Engineer: The target is a single-stranded DNA-binding protein from Roseateles, possibly just one domain of it: MDLTKRTVEVVGIKLAPWEMDGKKGVTSELYRKVALDDRRNDGENRVIKGHCTAAIKVDEKLLRRIVHLPVPFWCELTEEEMSNGKTVQQVVVDLRPVDLAKPSKGNAAAAAA

The starting antibody Fv, numbered sequentially along each chain, is: VH: QVQLVQSGGGVVQPGRSLKLSCLASGYGFSRFAINWVKQRPGRGLEWIGRIIFDYGLLHYNQDFKDRFTISRDKSKNTLYLQMNSLRPEDTAVYYCARLDIFELDDWGQGTLVTVSS VL: DIQMTQSPSTLSASVGDRVTITCKASENIYDYLSWYQQKPGKAPKLLIYGASSLETGVPSRFSGSGSGTDFTLTISSLQPDDFATYYCGQFDYDLITFGQGTKVEVK

This is the structural model for those sequences.
Amino acid sequence: MDLTKRTVEVVGIKLAPWEMDGKKGVTSELYRKVALDDRRNDGENRVIKGHCTAAIKVDEKLLRRIVHLPVPFWCELTEEEMSNGKTVQQVVVDLRPVDLAKPSKGNAAAAAA
Amino acid sequence: QVQLVQSGGGVVQPGRSLKLSCLASGYGFSRFAINWVKQRPGRGLEWIGRIIFDYGLLHYNQDFKDRFTISRDKSKNTLYLQMNSLRPEDTAVYYCARLDIFELDDWGQGTLVTVSS
Amino acid sequence: DIQMTQSPSTLSASVGDRVTITCKASENIYDYLSWYQQKPGKAPKLLIYGASSLETGVPSRFSGSGSGTDFTLTISSLQPDDFATYYCGQFDYDLITFGQGTKVEVK
């Protein structure tokens, strides 16, 4: 199938069971940092800058791989495009934290600055 | 680097309770999961469970969930392992250890618990 | 639950030998595998993380390889300080499990 990879900055994680009207489920999402769309700025009456977050649904078992990590962190998502013949959606089938340097080892460099 | 200093062990009779302590310090320790690991004499390592200090988020090995409770005291930077209804097979060294990404990179010195009549 | 099987359980070797220890997972754990060294009366010490990345301060004679289900720890030239028990450990999803250990002892 159609597999794509992208790296996102994970700034939040929500794994929360719920029950409503006899139904049970689990909210299982990560929140990535996303730039605000600033293409219509004119520097006068329209000023848009910075970021917000976007939620990505992730299977509970897969999300549990990263719930222990302190946010923020960079994460490579592997996504598969799936369809019921009418709509198309991206499904996260794998995720992998990206660590170019271990956070605990890097604290000494920050102190020296 | 996280430093973990353990205390609270000793000799106890079967059926009694004991509470182990793990004092944590160092950069960012409270944002990471701290784990409890059991090692019986001459045996391998067995994971008990973990807690993320800041959030109080707990996760247990099912084999320990009924008798062992993990907690923390934020004002003392200390994690605890409460062990109830102790049995002779609970005789072991107990470690606390930090989970970095997917590995236990900083370990406490271990605490010996002896359950004996 | 993922089971980790180490082999051998005990290994007799001499200083200078090339030592190889294997660890097999019961299902795919990608490269989320760590190796630990433990000497008597001491806490375990992390050697290798991410299957092949060497922890800071660990001698370069240690190396790790593998992915998926089959992993190897290699000591290229055994030193007197390397007589110890070695454990593999895995993290996948939210559980941690260890191999039963491999004791490396003097021949």

Which part of the target are we looking at?

Analyst: A helical stretch with Lys61, Arg64 and Arg65, the loop from Val67 to Pro72, and the strand from Leu95 to Pro97 with the loop beyond it. All structures and binding effects here come from a model, with nothing measured experimentally.

Engineer: What does the first trial, VH L99T with VL F91W, do?

Analyst: Predicted affinity falls. The pair puts a small polar residue in CDR-H3 and a larger ring in CDR-L3, but neither design docks convincingly, so no contacts explain it. The start remains the reference, our running best.

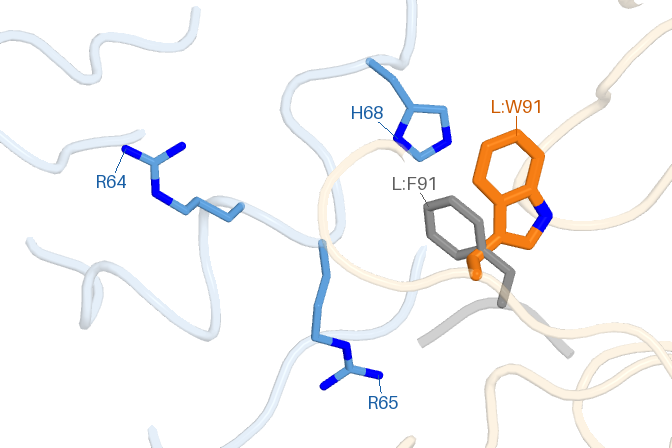
VL F91W near target Arg64, Arg65 and His68, with the old side chain gray, the new one orange and target residues blue. In every panel, a dashed line is a polar contact in that particular model; the text counts only contacts that most of the models share.

Engineer: And VL D94E, in CDR-L3?

Analyst: It is predicted to be deleterious. The acid reaches one carbon further, but the binder still has no reliable placement from which to read a cause.

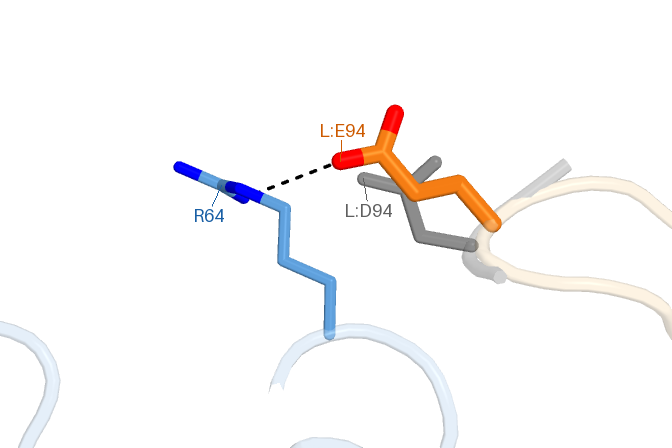
VL D94E beside target Arg64.

Engineer: What about VH I101G with VL D92Y?

Analyst: The predicted effect is positive, and this becomes the reference. A credible pose appears, with the backbone of VH Gly101 hydrogen-bonded to target His68. VL Tyr92 hydrogen-bonds to target Asp94 and the Leu95 backbone, and rests against Arg96. Glycine may let CDR-H3 approach closely while tyrosine adds contact surface, but their contributions cannot be separated.

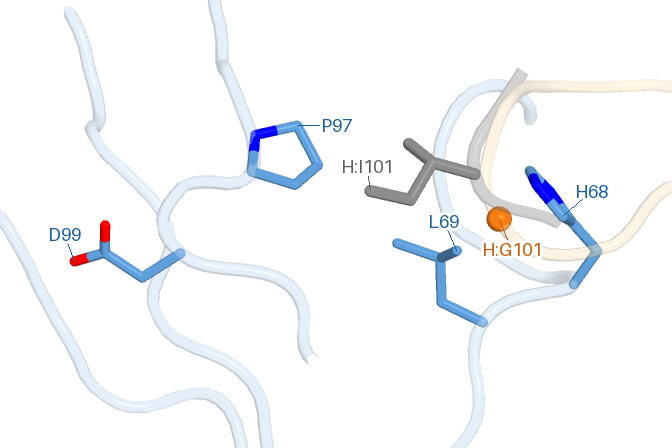
VH I101G with target His68, Leu69, Pro97 and Asp99.

Engineer: How does VH D100R fare?

Analyst: Predicted affinity rises, so it is carried forward. Asp100 has a salt bridge to target Lys102, whereas Arg100 only grazes Leu69, but the whole pose moves. VH Arg31 and Phe32 gain contact with target Pro70, and Arg31 hydrogen-bonds to the Val71 backbone. VH Ile52 and Leu57 stop packing against target Val67, and Leu57 leaves Leu15. The gain plausibly comes from this reseating.

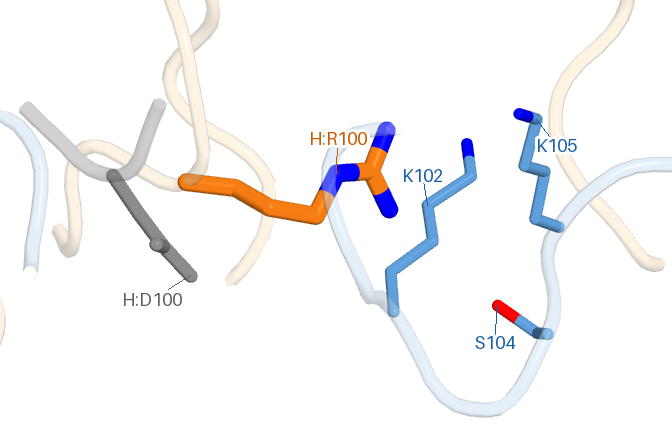
VH D100R with target Lys102, Ser104 and Lys105.

Engineer: What happens with VH L57R, in CDR-H2?

Analyst: It is predicted to be severely damaging. Leu57 only brushes target Val67, yet with arginine there is no dependable pose. A long, charged side chain may sit poorly beside that hydrophobic residue, though so faint a contact explains little.

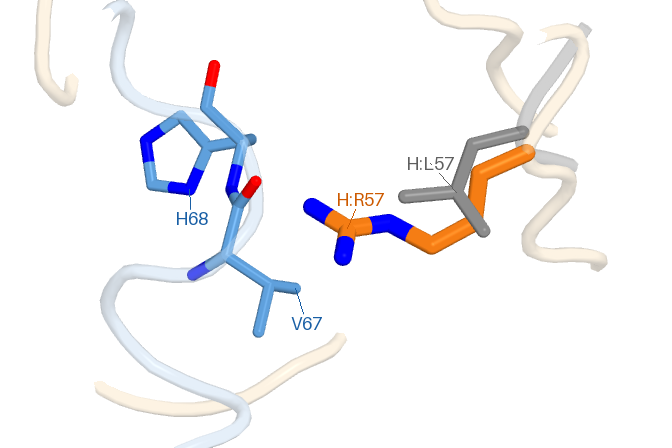
VH L57R laid onto the earlier design's pose, near target Val67 and His68.

Engineer: And VH F102V?

Analyst: Predicted affinity falls sharply. This CDR-H3 phenylalanine lies against target His68, Leu69 and Pro97, and with valine the docking becomes uncertain. Valine is also hydrophobic, but probably too small to span them.

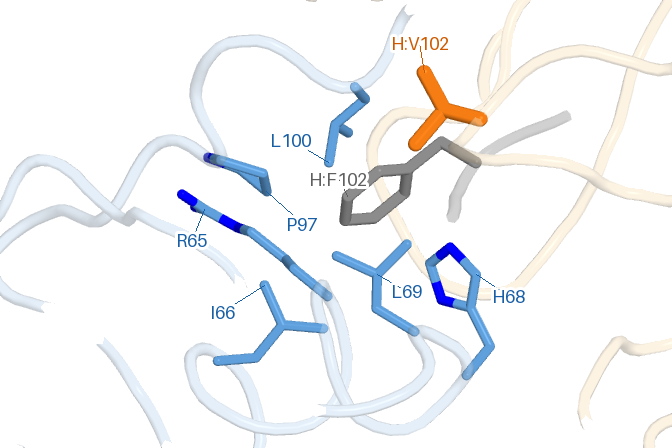
VH F102V amid target Arg65, Ile66, His68, Leu69, Pro97 and Leu100.

Engineer: What comes of VH F32L with VL Y93E?

Analyst: The predicted effect is strongly negative. In the reference, VH Phe32 covers target Pro70 and VL Tyr93 lies along Lys61 and Arg65. The variant has no trustworthy pose, even though glutamate offers those basic residues an opposite charge. Either ring, or both, could be what is missed.

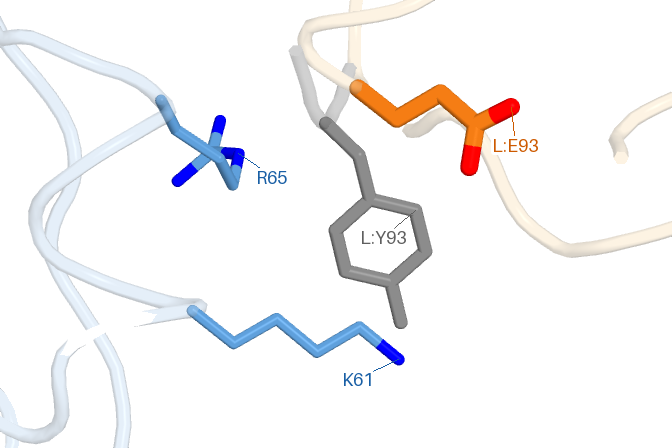
VL Y93E beside target Lys61 and Arg65.

Engineer: How about VH R100K?

Analyst: That substitution is predicted to be deleterious. Where arginine skims target Leu69, lysine presses against Lys102 and brings two positive charges together. Repulsion is a likely cost, even though the binder's charge is unchanged.

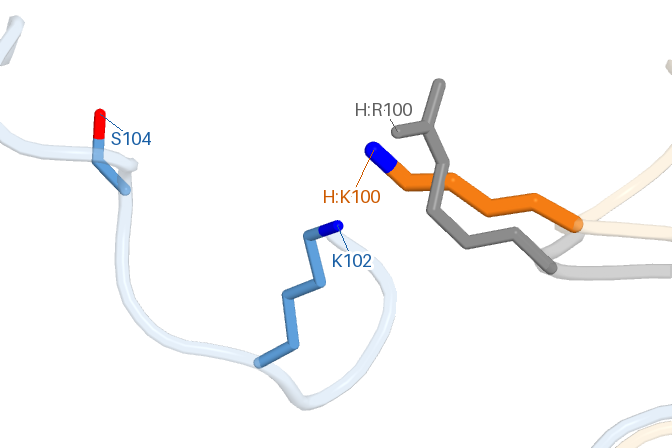
VH R100K with target Lys102 and Ser104.

Engineer: What does VH L99Q do?

Analyst: Predicted affinity falls a long way. Leu99 sits against target His68, and glutamine leaves the binder without a clear placement. That suggests a nonpolar surface suits this spot beside the histidine ring.

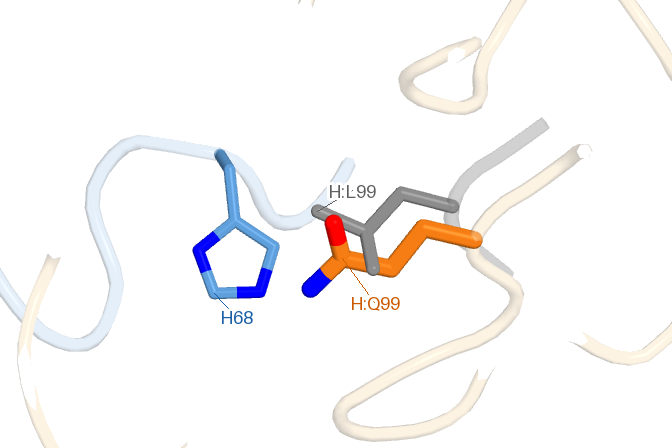
VH L99Q beside target His68.

Engineer: And VL E55S together with VL F91H?

Analyst: The pair is predicted to be highly damaging. Position 55, in CDR-L2, has no lasting target contact with either residue, and His91 meets target His68 just as Phe91 does. A more polar ring might be a poorer partner, but the contacts do not explain the loss or single out either substitution.

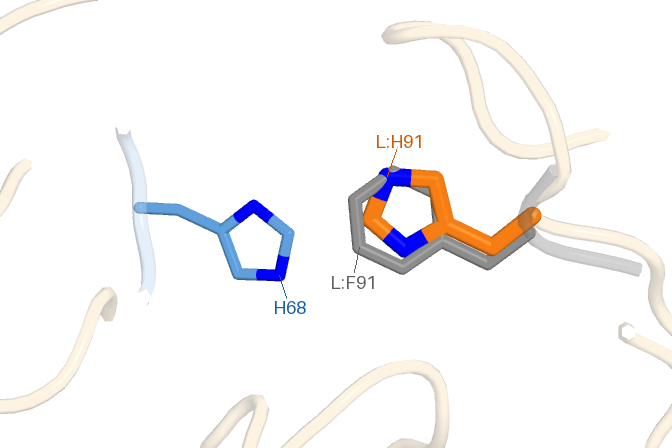
VL F91H beside target His68.

Engineer: What is the effect of VL Y32A, in CDR-L1?

Analyst: Predicted affinity falls steeply. Tyr32 both lies against target Arg65 and hydrogen-bonds to it, while alanine hardly reaches it. VH Phe102 gains Arg65 but loses Leu69, and VL Tyr30 picks up target Asp94. These adjustments apparently cannot replace the tyrosine.

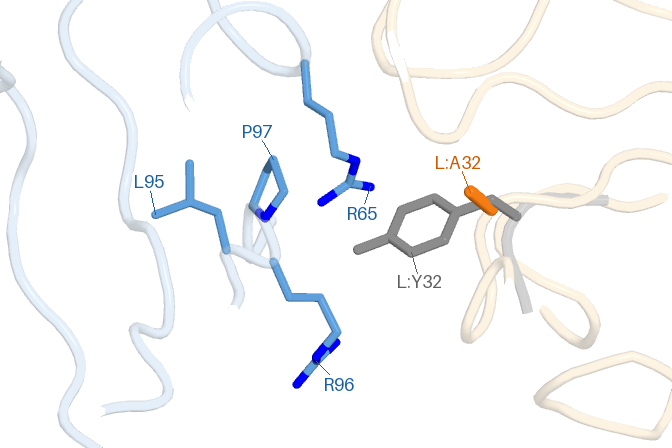
VL Y32A with target Arg65, Leu95, Arg96 and Pro97.

Engineer: And VH R31K, in CDR-H1?

Analyst: It is predicted to be neutral, so the reference stands. Lysine keeps the contact with target Pro70 but loses the hydrogen bond to the Val71 backbone, and VL Tyr32 stops packing against Arg65. The hydrogen bond therefore seems dispensable.

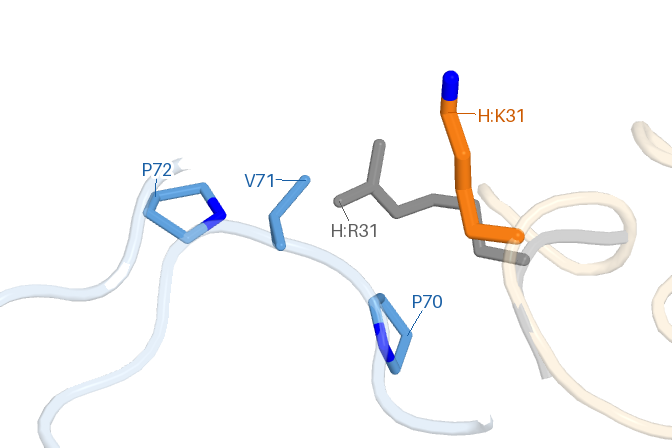
VH R31K with target Pro70, Val71 and Pro72.

Engineer: What does VL D94E do in the current reference?

Analyst: Here it is predicted to be beneficial, and it is kept. Asp94 scarcely reaches target Arg64, whereas the longer glutamate forms a salt bridge with it. The same substitution lowers predicted affinity in the starting design, so the extra reach presumably helps only once the binder is suitably seated.

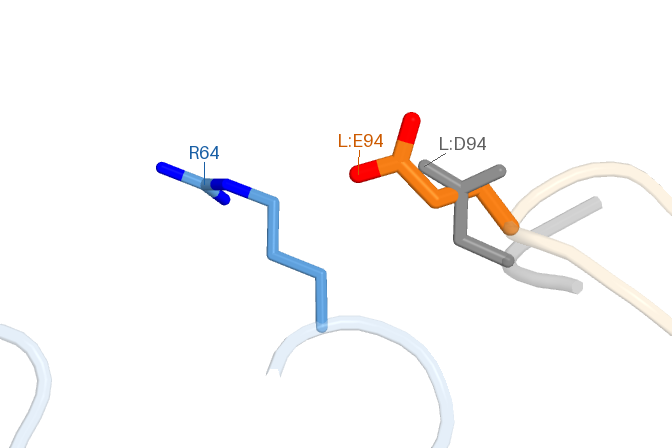
VL D94E beside target Arg64.

Engineer: How does VH F32Y compare?

Analyst: It is predicted to be tolerated, with no clear gain, so it is not carried forward. Either ring lies against target Pro70, a common pairing of aromatic face and proline, and the hydroxyl adds no evident contact.

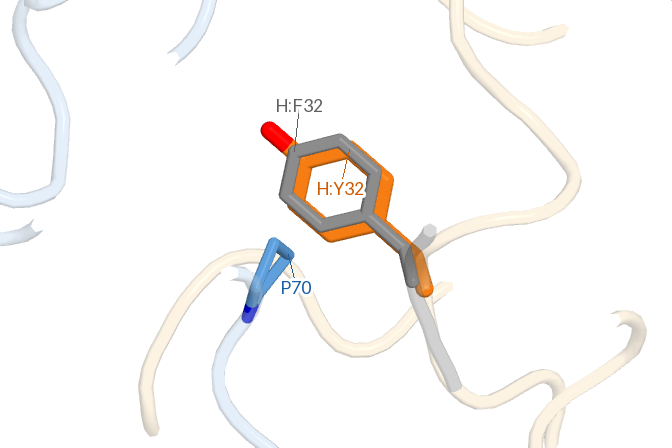
VH F32Y beside target Pro70.

Engineer: And VH I52L?

Analyst: Predicted affinity holds about level, and the reference keeps isoleucine. Both residues meet target His68 from CDR-H2, so the exact branching seems to matter little.

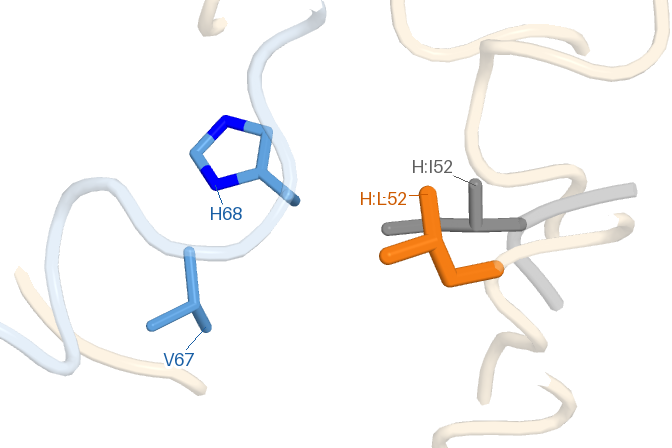
VH I52L with target Val67 and His68.

Engineer: What about VL Y32F?

Analyst: The predicted effect is heavily negative. Tyrosine rests on target Arg65, while phenylalanine lies against Arg96 and Pro97 instead. The hydroxyl may help hold the ring by Arg65, although this reference shows no hydrogen bond there. Both this and the alanine result point to a need for the whole tyrosine.

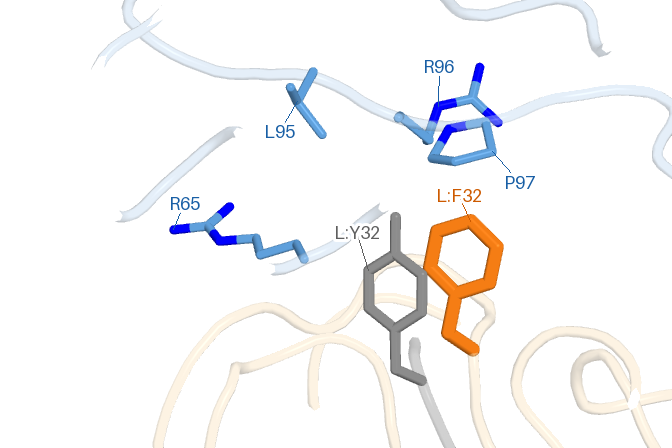
VL Y32F with target Arg65, Leu95, Arg96 and Pro97.

Engineer: What happens with VH R31L and VL Y92L?

Analyst: Predicted affinity falls markedly. In the reference, VH Arg31 contacts target Pro70 and the Val71 backbone, while VL Tyr92 now lies along Arg65 and bonds to it through its own backbone. With both leucines, no convincing pose remains. The lost charge, the lost ring or both could be responsible.

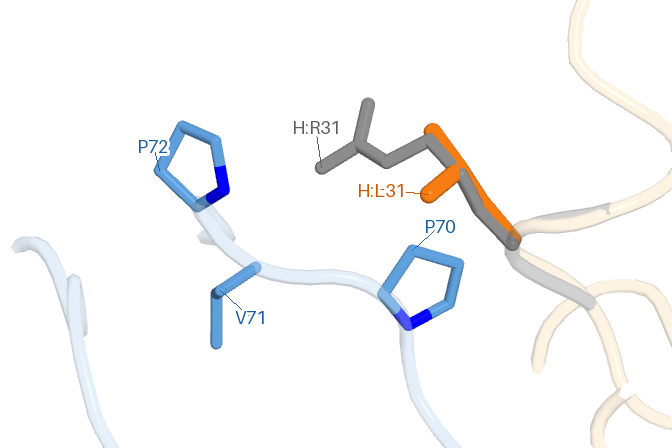
VH R31L laid onto the earlier design's pose, near target Pro70, Val71 and Pro72.

Engineer: And VH R31K with VH F32Y?

Analyst: Together they are predicted to be neutral, as each is alone, and the reference is unchanged. Both still touch target Pro70, and losing the Val71 hydrogen bond again has no clear cost.

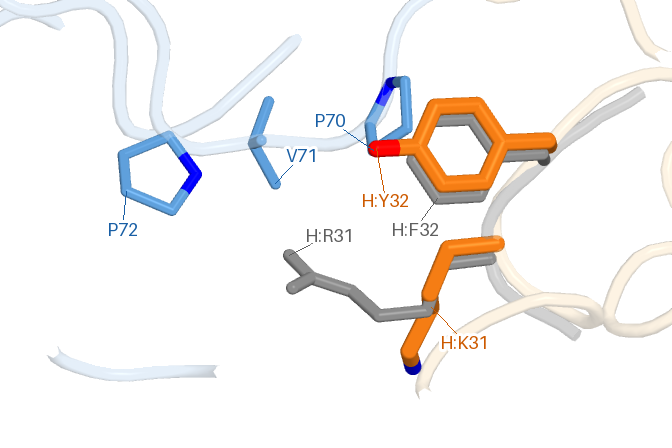
VH R31K and F32Y with target Pro70, Val71 and Pro72.

Engineer: Which design comes out best overall?

Analyst: The one with VH D100R and I101G and VL D92Y and D94E. Its predicted affinity is far above the start's, though confidence in the modelled interface is only moderate. Its sequence is: VH: QVQLVQSGGGVVQPGRSLKLSCLASGYGFSRFAINWVKQRPGRGLEWIGRIIFDYGLLHYNQDFKDRFTISRDKSKNTLYLQMNSLRPEDTAVYYCARLRGFELDDWGQGTLVTVSS VL: DIQMTQSPSTLSASVGDRVTITCKASENIYDYLSWYQQKPGKAPKLLIYGASSLETGVPSRFSGSGSGTDFTLTISSLQPDDFATYYCGQFYYELITFGQGTKVEVK

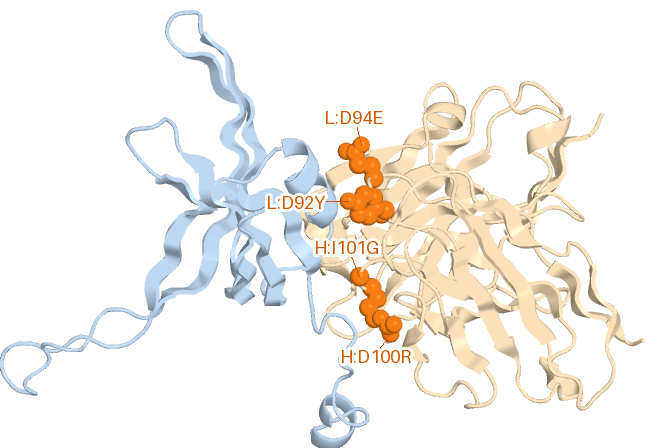
The whole final complex, with the target pale blue, the binder pale orange and side chains that differ from the start as orange spheres.

Engineer: So what does this target want from a binder?

Analyst: The predictions favor a largely hydrophobic surround for target His68: VH Leu99, isoleucine or leucine at VH 52, VL Phe91, and a large ring at VH 102 that also reaches Leu69, Pro97 and Leu100. VH Gly101 adds a backbone hydrogen bond. Target Pro70 accepts arginine or lysine at VH 31 and phenylalanine or tyrosine at VH 32, while VH Arg100 and VL Tyr49 rest against Ala101.

On the basic side, they favor VL tyrosines at 32, 92 and 93 around target Arg65, with VL Glu94 pairing with Arg64 and VL Asp31 with Arg96. The support for VH Gly101 and VL Phe91, Tyr92 and Tyr93 comes only from paired substitutions. The predictions argue against shrinking VH Phe102, making VH Leu99 polar, trimming even the hydroxyl from VL Tyr32, and placing arginine at VH 57 or lysine at VH 100.